Interviewer: The target is ribosomal large subunit pseudouridine synthase B from Bacillus subtilis: MERLQKVIAHAGVASRRKAEELIKEGKVKVNGKVVTELGVKVTGSDQIEVNGLKVEREEPVYFLLYKPRGVISAAQDDKGRKVVTDFFKNIPQRIYPIGRLDYDTSGLLLLTNDGEFANKLMHPKYEIDKTYVAKVKGIPPKELLRKLERGIRLEEGKTAPAKAKLLSLDKKKQTSIIQLTIHEGRNRQVRRMFEAIGHEVIKLKREEYAFLNLRGLHTGDARELTPHEVKRLRALADHGKNAF

The starting minibinder is: SDLELIERDERNFEERLEEEREDVRRLGYSPEETREFIREGYRVFDRDMRWRFGRAWERYVRRKR

A model of the two together, with the target as the first chain:
Amino acid sequence: MERLQKVIAHAGVASRRKAEELIKEGKVKVNGKVVTELGVKVTGSDQIEVNGLKVEREEPVYFLLYKPRGVISAAQDDKGRKVVTDFFKNIPQRIYPIGRLDYDTSGLLLLTNDGEFANKLMHPKYEIDKTYVAKVKGIPPKELLRKLERGIRLEEGKTAPAKAKLLSLDKKKQTSIIQLTIHEGRNRQVRRMFEAIGHEVIKLKREEYAFLNLRGLHTGDARELTPHEVKRLRALADHGKNAF
Amino acid sequence: SDLELIERDERNFEERLEEEREDVRRLGYSPEETREFIREGYRVFDRDMRWRFGRAWERYVRRKR
């Protein structure tokens, strides 16, 4: 069930603030009855009218995209650059990314039209794990990986505990592949963490978001989440990591 | 080709659905409840495939019957 003003705003009839005004003014009906209280919640089967006009209800959708590098994590771009929603041209719903991946970062990105779901997943309180694989210049010694795990000082403060694992190294090219799992979402956080230990990130890929991964997908592929996957993500956001 | 992508995506979906079937079994769901999870999974997959492949998907589903 969703709050009435949110459903009206999601349908594109008015902003959330304007929807609240319309409700208070007696301009909104639910199942033929005028509703003036802002606490009213509706289901997908309820009929909603604003100023005597029926509000079309958007079915919720939840997508996983293997975002390529060179794509903006936004619904639209003023300058016509490639955006993540370009991978969903035949989708009638107005979708947007849950969080962001940097322009030059590839990997797992979720998209939805369900604002409440998106807000829950993005809220730092729920500490949702995100796993990255970074190719970096140099081969950080184990001591520096431990610093990443304990937390490293960035501009806005020390990072939360993390997990870091050396996956491979190339002594000839002086590069290494490092897996890093974090539960924060600071701007360019992984890149800044490696920069702080002196190892520039050459390539970055988000491989996991909670229990989700990219198995069976190639760059630019997308799929809808199953109902079970959506249920698991809600449970994780409501009950924490141990819910699954 | 569309057919190759459809077959790949269907195979990948069915693998994920099998893992989900095991999850719900561990959670103690009844056989009837499990059938509902599987049915809903296929409904969502069908919707996704219709959006991405359109008539190619419709032809594919008809030929499998």

Designer: Every statement about binding here rests on computed structures and outcomes, not on experiments.

Interviewer: What happens with glutamate in place of Arg16 and glutamine in place of Asp48 on the binder?

Designer: The pair is predicted to diminish binding greatly. Arg16, on the binder's first helix, normally lies against target Arg223, while Asp48, on the second, hydrogen-bonds to the backbone of target Glu224. With both replaced, the binder has no reliable placement, so the starting design remains the current lead.

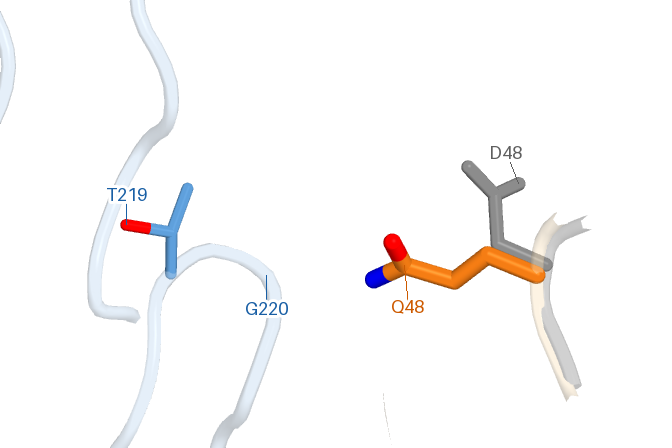
Glutamine (new, orange) in place of Asp48 (old, gray) near target Thr219 and Gly220 (blue), with the old binder overlaid on the new pose. Only one of the repeated predictions is pictured each time, with dashes for its possible hydrogen bonds; the text follows the consensus of the predictions, so the two can differ.

Interviewer: And histidine in place of Arg8, with arginine in place of Trp51?

Designer: Predicted binding is about the same, so neither is kept. Position 8 trades a hydrogen bond to target His218 and a salt bridge to Asp221 for contact with Gly216. Arg51 gives up much of tryptophan's packing, including target Val61 and Phe63, but forms a salt bridge with Glu224, which may compensate.

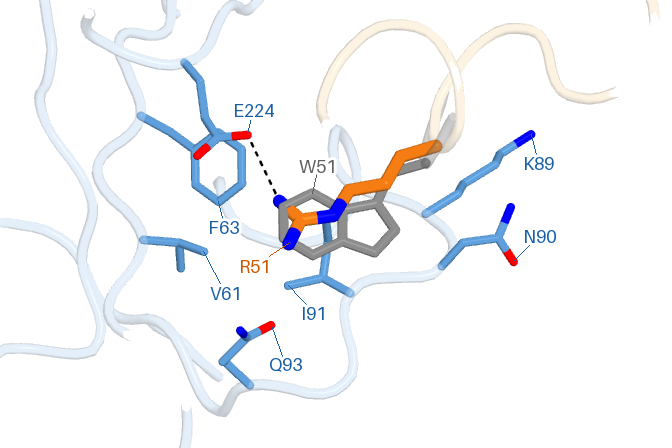
Arginine in place of Trp51, with target Val61, Phe63, Ile91 and Glu224.

Interviewer: What about glutamate in place of Arg16 alone?

Designer: It is predicted to diminish binding, though with some doubt. Glu16 finds no lasting partner and the binder sits differently. Arginine's contact with target Arg223 may be useful despite their like charges, and Arg16 stays.

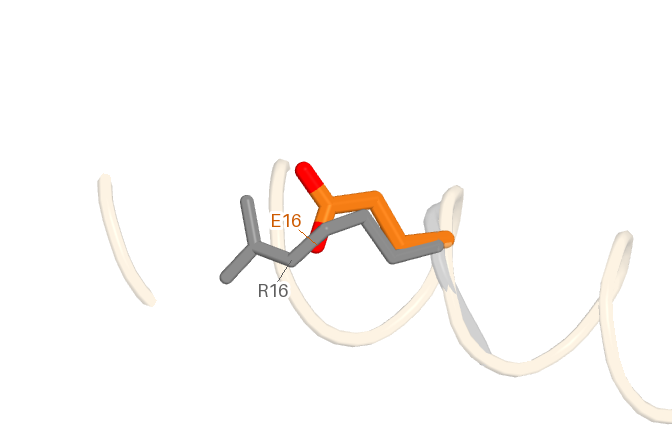
Glutamate in place of Arg16, with the old binder overlaid on the new pose and no target residue close enough to draw.

Interviewer: The next step puts alanine in place of Gly41 and isoleucine in place of Val44.

Designer: Together they are predicted to boost binding, and this becomes the current lead. Ile44 keeps valine's contacts with target Glu224 and Pro227, Ala41 grazes target Thr226 and Pro227, and binder Val24 now meets target His228. Alanine may steady the second helix while isoleucine fills more space, but their contributions aren't separated.

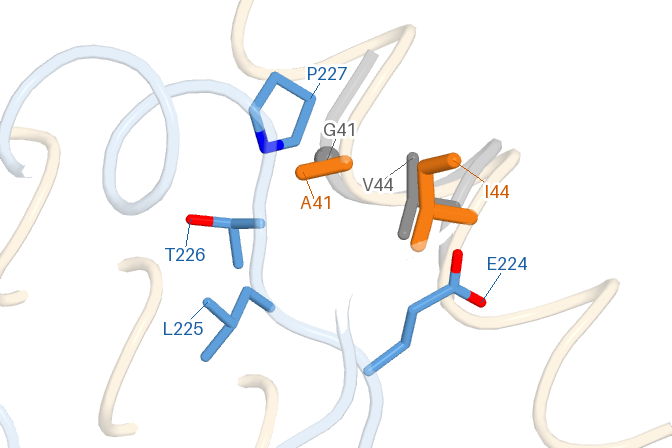
Isoleucine in place of Val44 and alanine in place of Gly41, beside target Glu224 through Pro227.

Interviewer: How about leucine in place of Glu7, glutamine in place of Glu20, glutamate in place of Arg25 and valine in place of Thr34?

Designer: That set is predicted to diminish binding sharply and is dropped. No dependable pose emerges. Of the four original residues, only Glu20 steadily touches the target, hydrogen-bonding to its Thr226 and resting against its His228. That makes position 20 a suspect, without clearing the others.

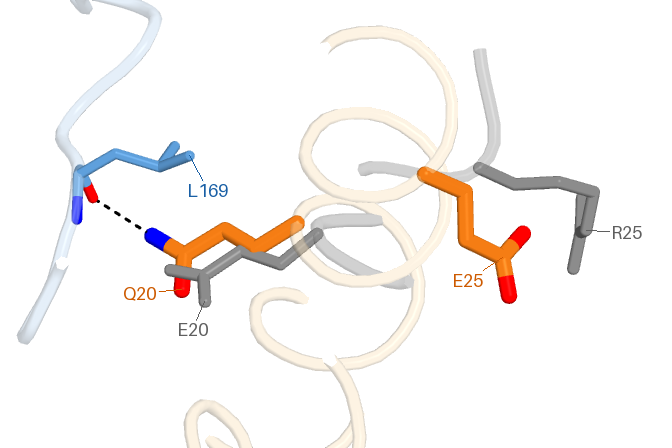
Glutamine in place of Glu20 and glutamate in place of Arg25, with target Leu169 and the old binder overlaid on the new pose.

Interviewer: Suppose those substitutions at 20, 25 and 34 come with valine in place of Ile44, leaving Glu7 alone?

Designer: This is predicted, less certainly, to diminish binding, and the current lead stands. The binder shifts: Gln20 hydrogen-bonds to the backbone of target Leu169 instead of engaging Thr226, and position 44 loses its hold on target Glu224 and Pro227.

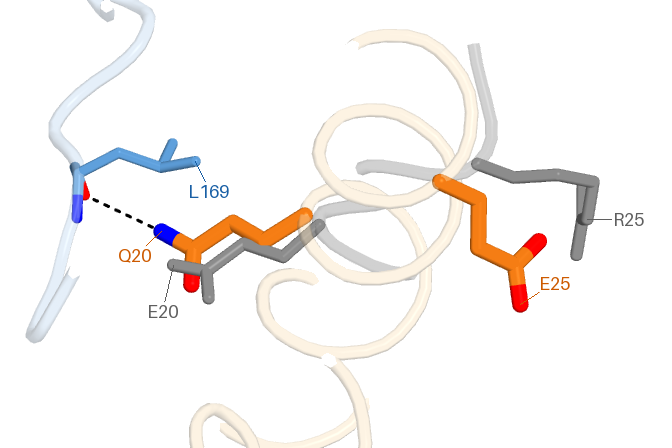
Glutamine in place of Glu20 and glutamate in place of Arg25, with target Leu169 and the old binder superimposed on the new pose.

Interviewer: What do tryptophan in place of Arg16 and tyrosine in place of Glu20 do?

Designer: They are predicted to diminish binding severely, and neither is kept. The binder can't be placed with confidence. Two bulky rings may fit poorly where flexible, charged side chains meet the polar surface of target Arg223, Thr226 and His228.

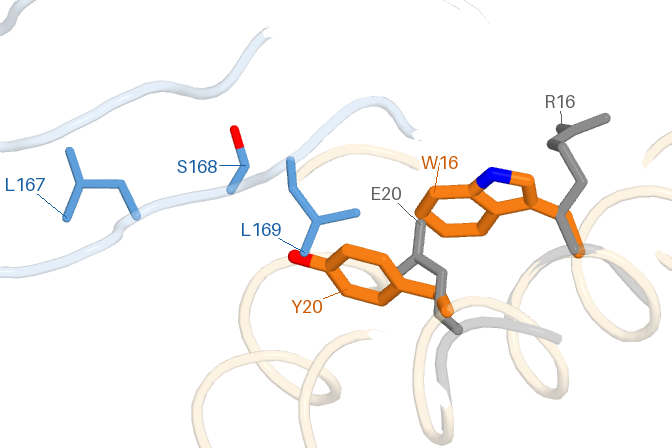
Tryptophan in place of Arg16 and tyrosine in place of Glu20, with target Leu167, Ser168 and Leu169 and the old binder overlaid on the new pose.

Interviewer: Now take threonine in place of Arg8, serine in place of Glu20, proline in place of Asp23 and histidine in place of Trp51.

Designer: The combination is predicted to diminish binding greatly and is discarded. Its pose is unreliable. All four original residues touch the target, with Asp23 bonding to target His228 and Arg232. Proline could also distort the first helix, but no single substitution can be blamed.

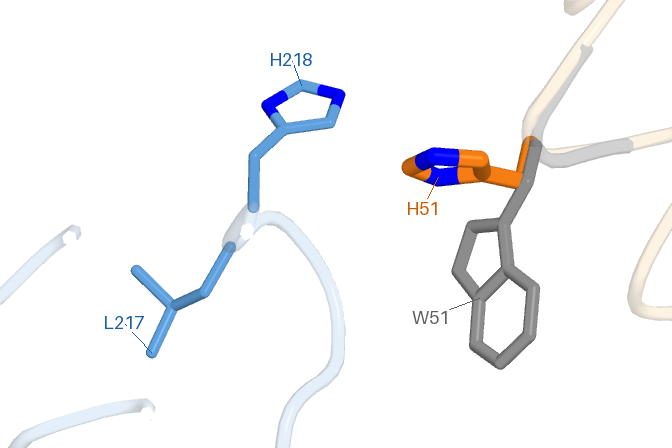
Histidine in place of Trp51 near target Leu217 and His218, with the old binder overlaid on the new pose.

Interviewer: And tryptophan in place of Asp48?

Designer: This single substitution is predicted to boost binding greatly, and it joins the current lead. Aspartate offers a hydrogen bond to the backbone of target Glu224 but puts two negative charges close together. Tryptophan spreads across target Phe63, Phe88, Ala222, Arg223 and Glu224. Covering that partly hydrophobic patch and removing the repulsion plausibly outweigh the lost bond.

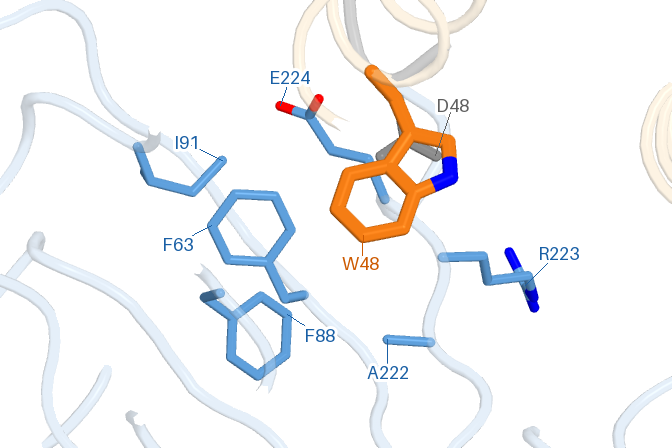
Tryptophan in place of Asp48, with target Phe63, Phe88, Ala222, Arg223 and Glu224.

Interviewer: With Trp48 present, how does arginine in place of Trp51 fare?

Designer: Predicted binding is essentially unchanged, and Trp51 stays. Arginine keeps the backbone hydrogen bond to target Asn90 and the contact with Pro92, while losing Val61, Phe63 and Ile91. The ring at position 51 therefore seems dispensable here.

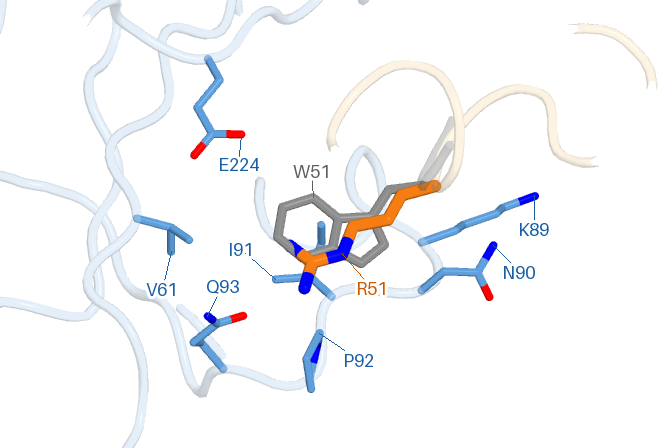
Arginine in place of Trp51, with target Val61, Asn90, Ile91 and Pro92.

Interviewer: What about isoleucine in place of Glu15, aspartate in place of Glu20, leucine in place of Val24 and arginine in place of Tyr42?

Designer: This step is predicted to boost binding slightly, so all four carry forward. The shorter Asp20 preserves the hydrogen bond to target Thr226. Leu24 keeps the contact with target His228, which binder Asp23 now also leans against. Ile15 only brushes target Arg215, and position 42 has no steady partner before or after. The gain can't be assigned to any one of them.

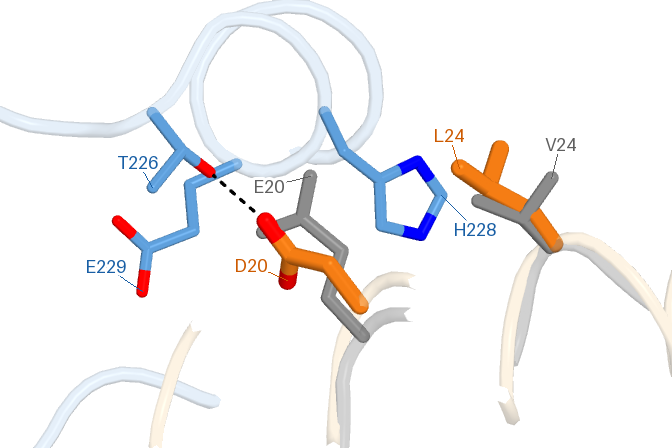
Aspartate in place of Glu20 and leucine in place of Val24, with target Thr226, His228 and Glu229.

Interviewer: Next come threonine in place of Leu24 and isoleucine in place of Trp48.

Designer: They are predicted to diminish binding sharply, leaving the current lead as it is. Thr24 still touches target His228. Ile48 reaches target Phe63 and Glu224 but loses Phe88, Ile91, Ala222 and Arg223, and binder Trp51 slips off target Val61 and Phe63. The smaller side chain at 48 looks the likelier cause, although it isn't isolated.

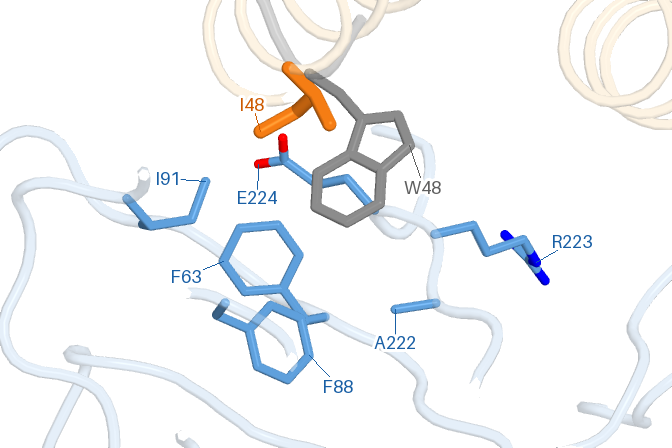
Isoleucine in place of Trp48, with target Phe63, Phe88, Ile91 and Ala222 through Glu224.

Interviewer: What does glycine in place of Ile44 do?

Designer: On its own, it is predicted to diminish binding greatly, so Ile44 stays. Packing against target Glu224 and Pro227 shrinks to a faint touch on Glu224, and binder Arg43 loses its salt bridge to target Glu59. Glycine probably leaves a gap and may loosen the helix.

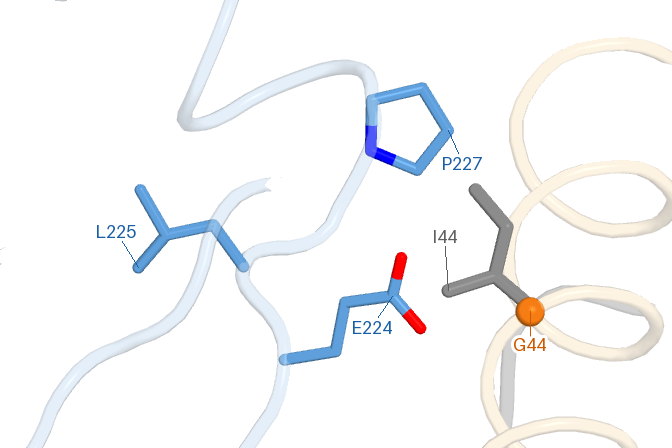
Glycine in place of Ile44, with target Glu224, Leu225 and Pro227.

Interviewer: And histidine in place of Arg8, with tyrosine in place of Trp48?

Designer: The two are predicted to diminish binding severely and aren't kept. No trustworthy pose remains. Since His8 is tolerated alongside Arg51 in an earlier step, the suspicion is that tyrosine can't cover tryptophan's patch, though losing Arg8's bonds to target His218 and Asp221 may contribute.

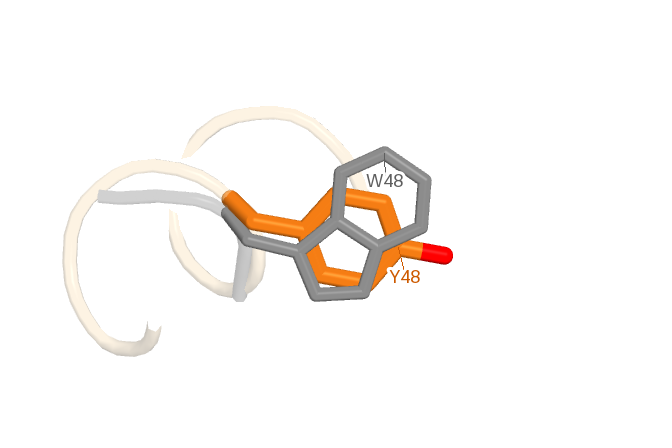
Tyrosine in place of Trp48, with the old binder overlaid on the new pose and no target residue close enough to draw.

Interviewer: Which design comes out best overall?

Designer: The one carrying Ile15, Asp20, Leu24, Ala41, Arg42, Ile44 and Trp48, which is predicted to bind far better than the start: SDLELIERDERNFEIRLEEDREDLRRLGYSPEETREFIREARRIFDRWMRWRFGRAWERYVRRKR

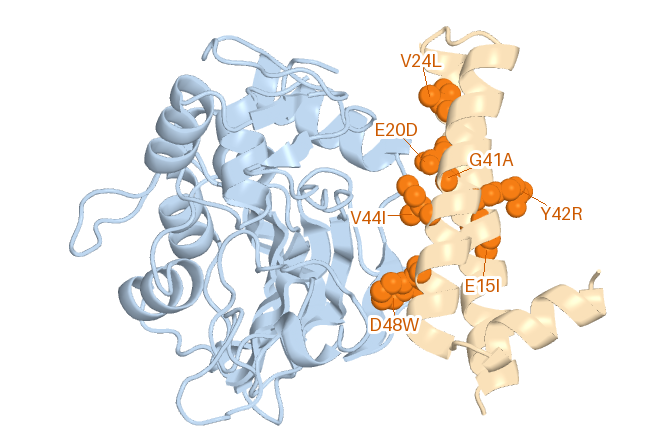
The final complex, with the target pale blue, the binder pale orange and side chains that differ from the start as orange spheres.

Interviewer: What does this target want from a binder?

Designer: The predictions most clearly favor two anchors on the binder's second helix: tryptophan at 48, covering the patch around target Phe63, Phe88 and Ile91, and a hydrophobic side chain such as isoleucine at 44, against target Glu224 and Pro227. Position 51 accepts tryptophan or arginine. Binder Arg43 and Arg47 pair with target Glu59, though neither is varied.

On the first helix, they favor keeping arginine at 16 and appear to prefer an acidic residue at 20 that hydrogen-bonds to target Thr226, with binder Asp23 and Leu24 beside target His228.

They argue against glycine at 44 and probably glutamate at 16. On the evidence of combined substitutions only, they also disfavor smaller replacements for Trp48, bulky rings at 16 and 20, and proline at 23.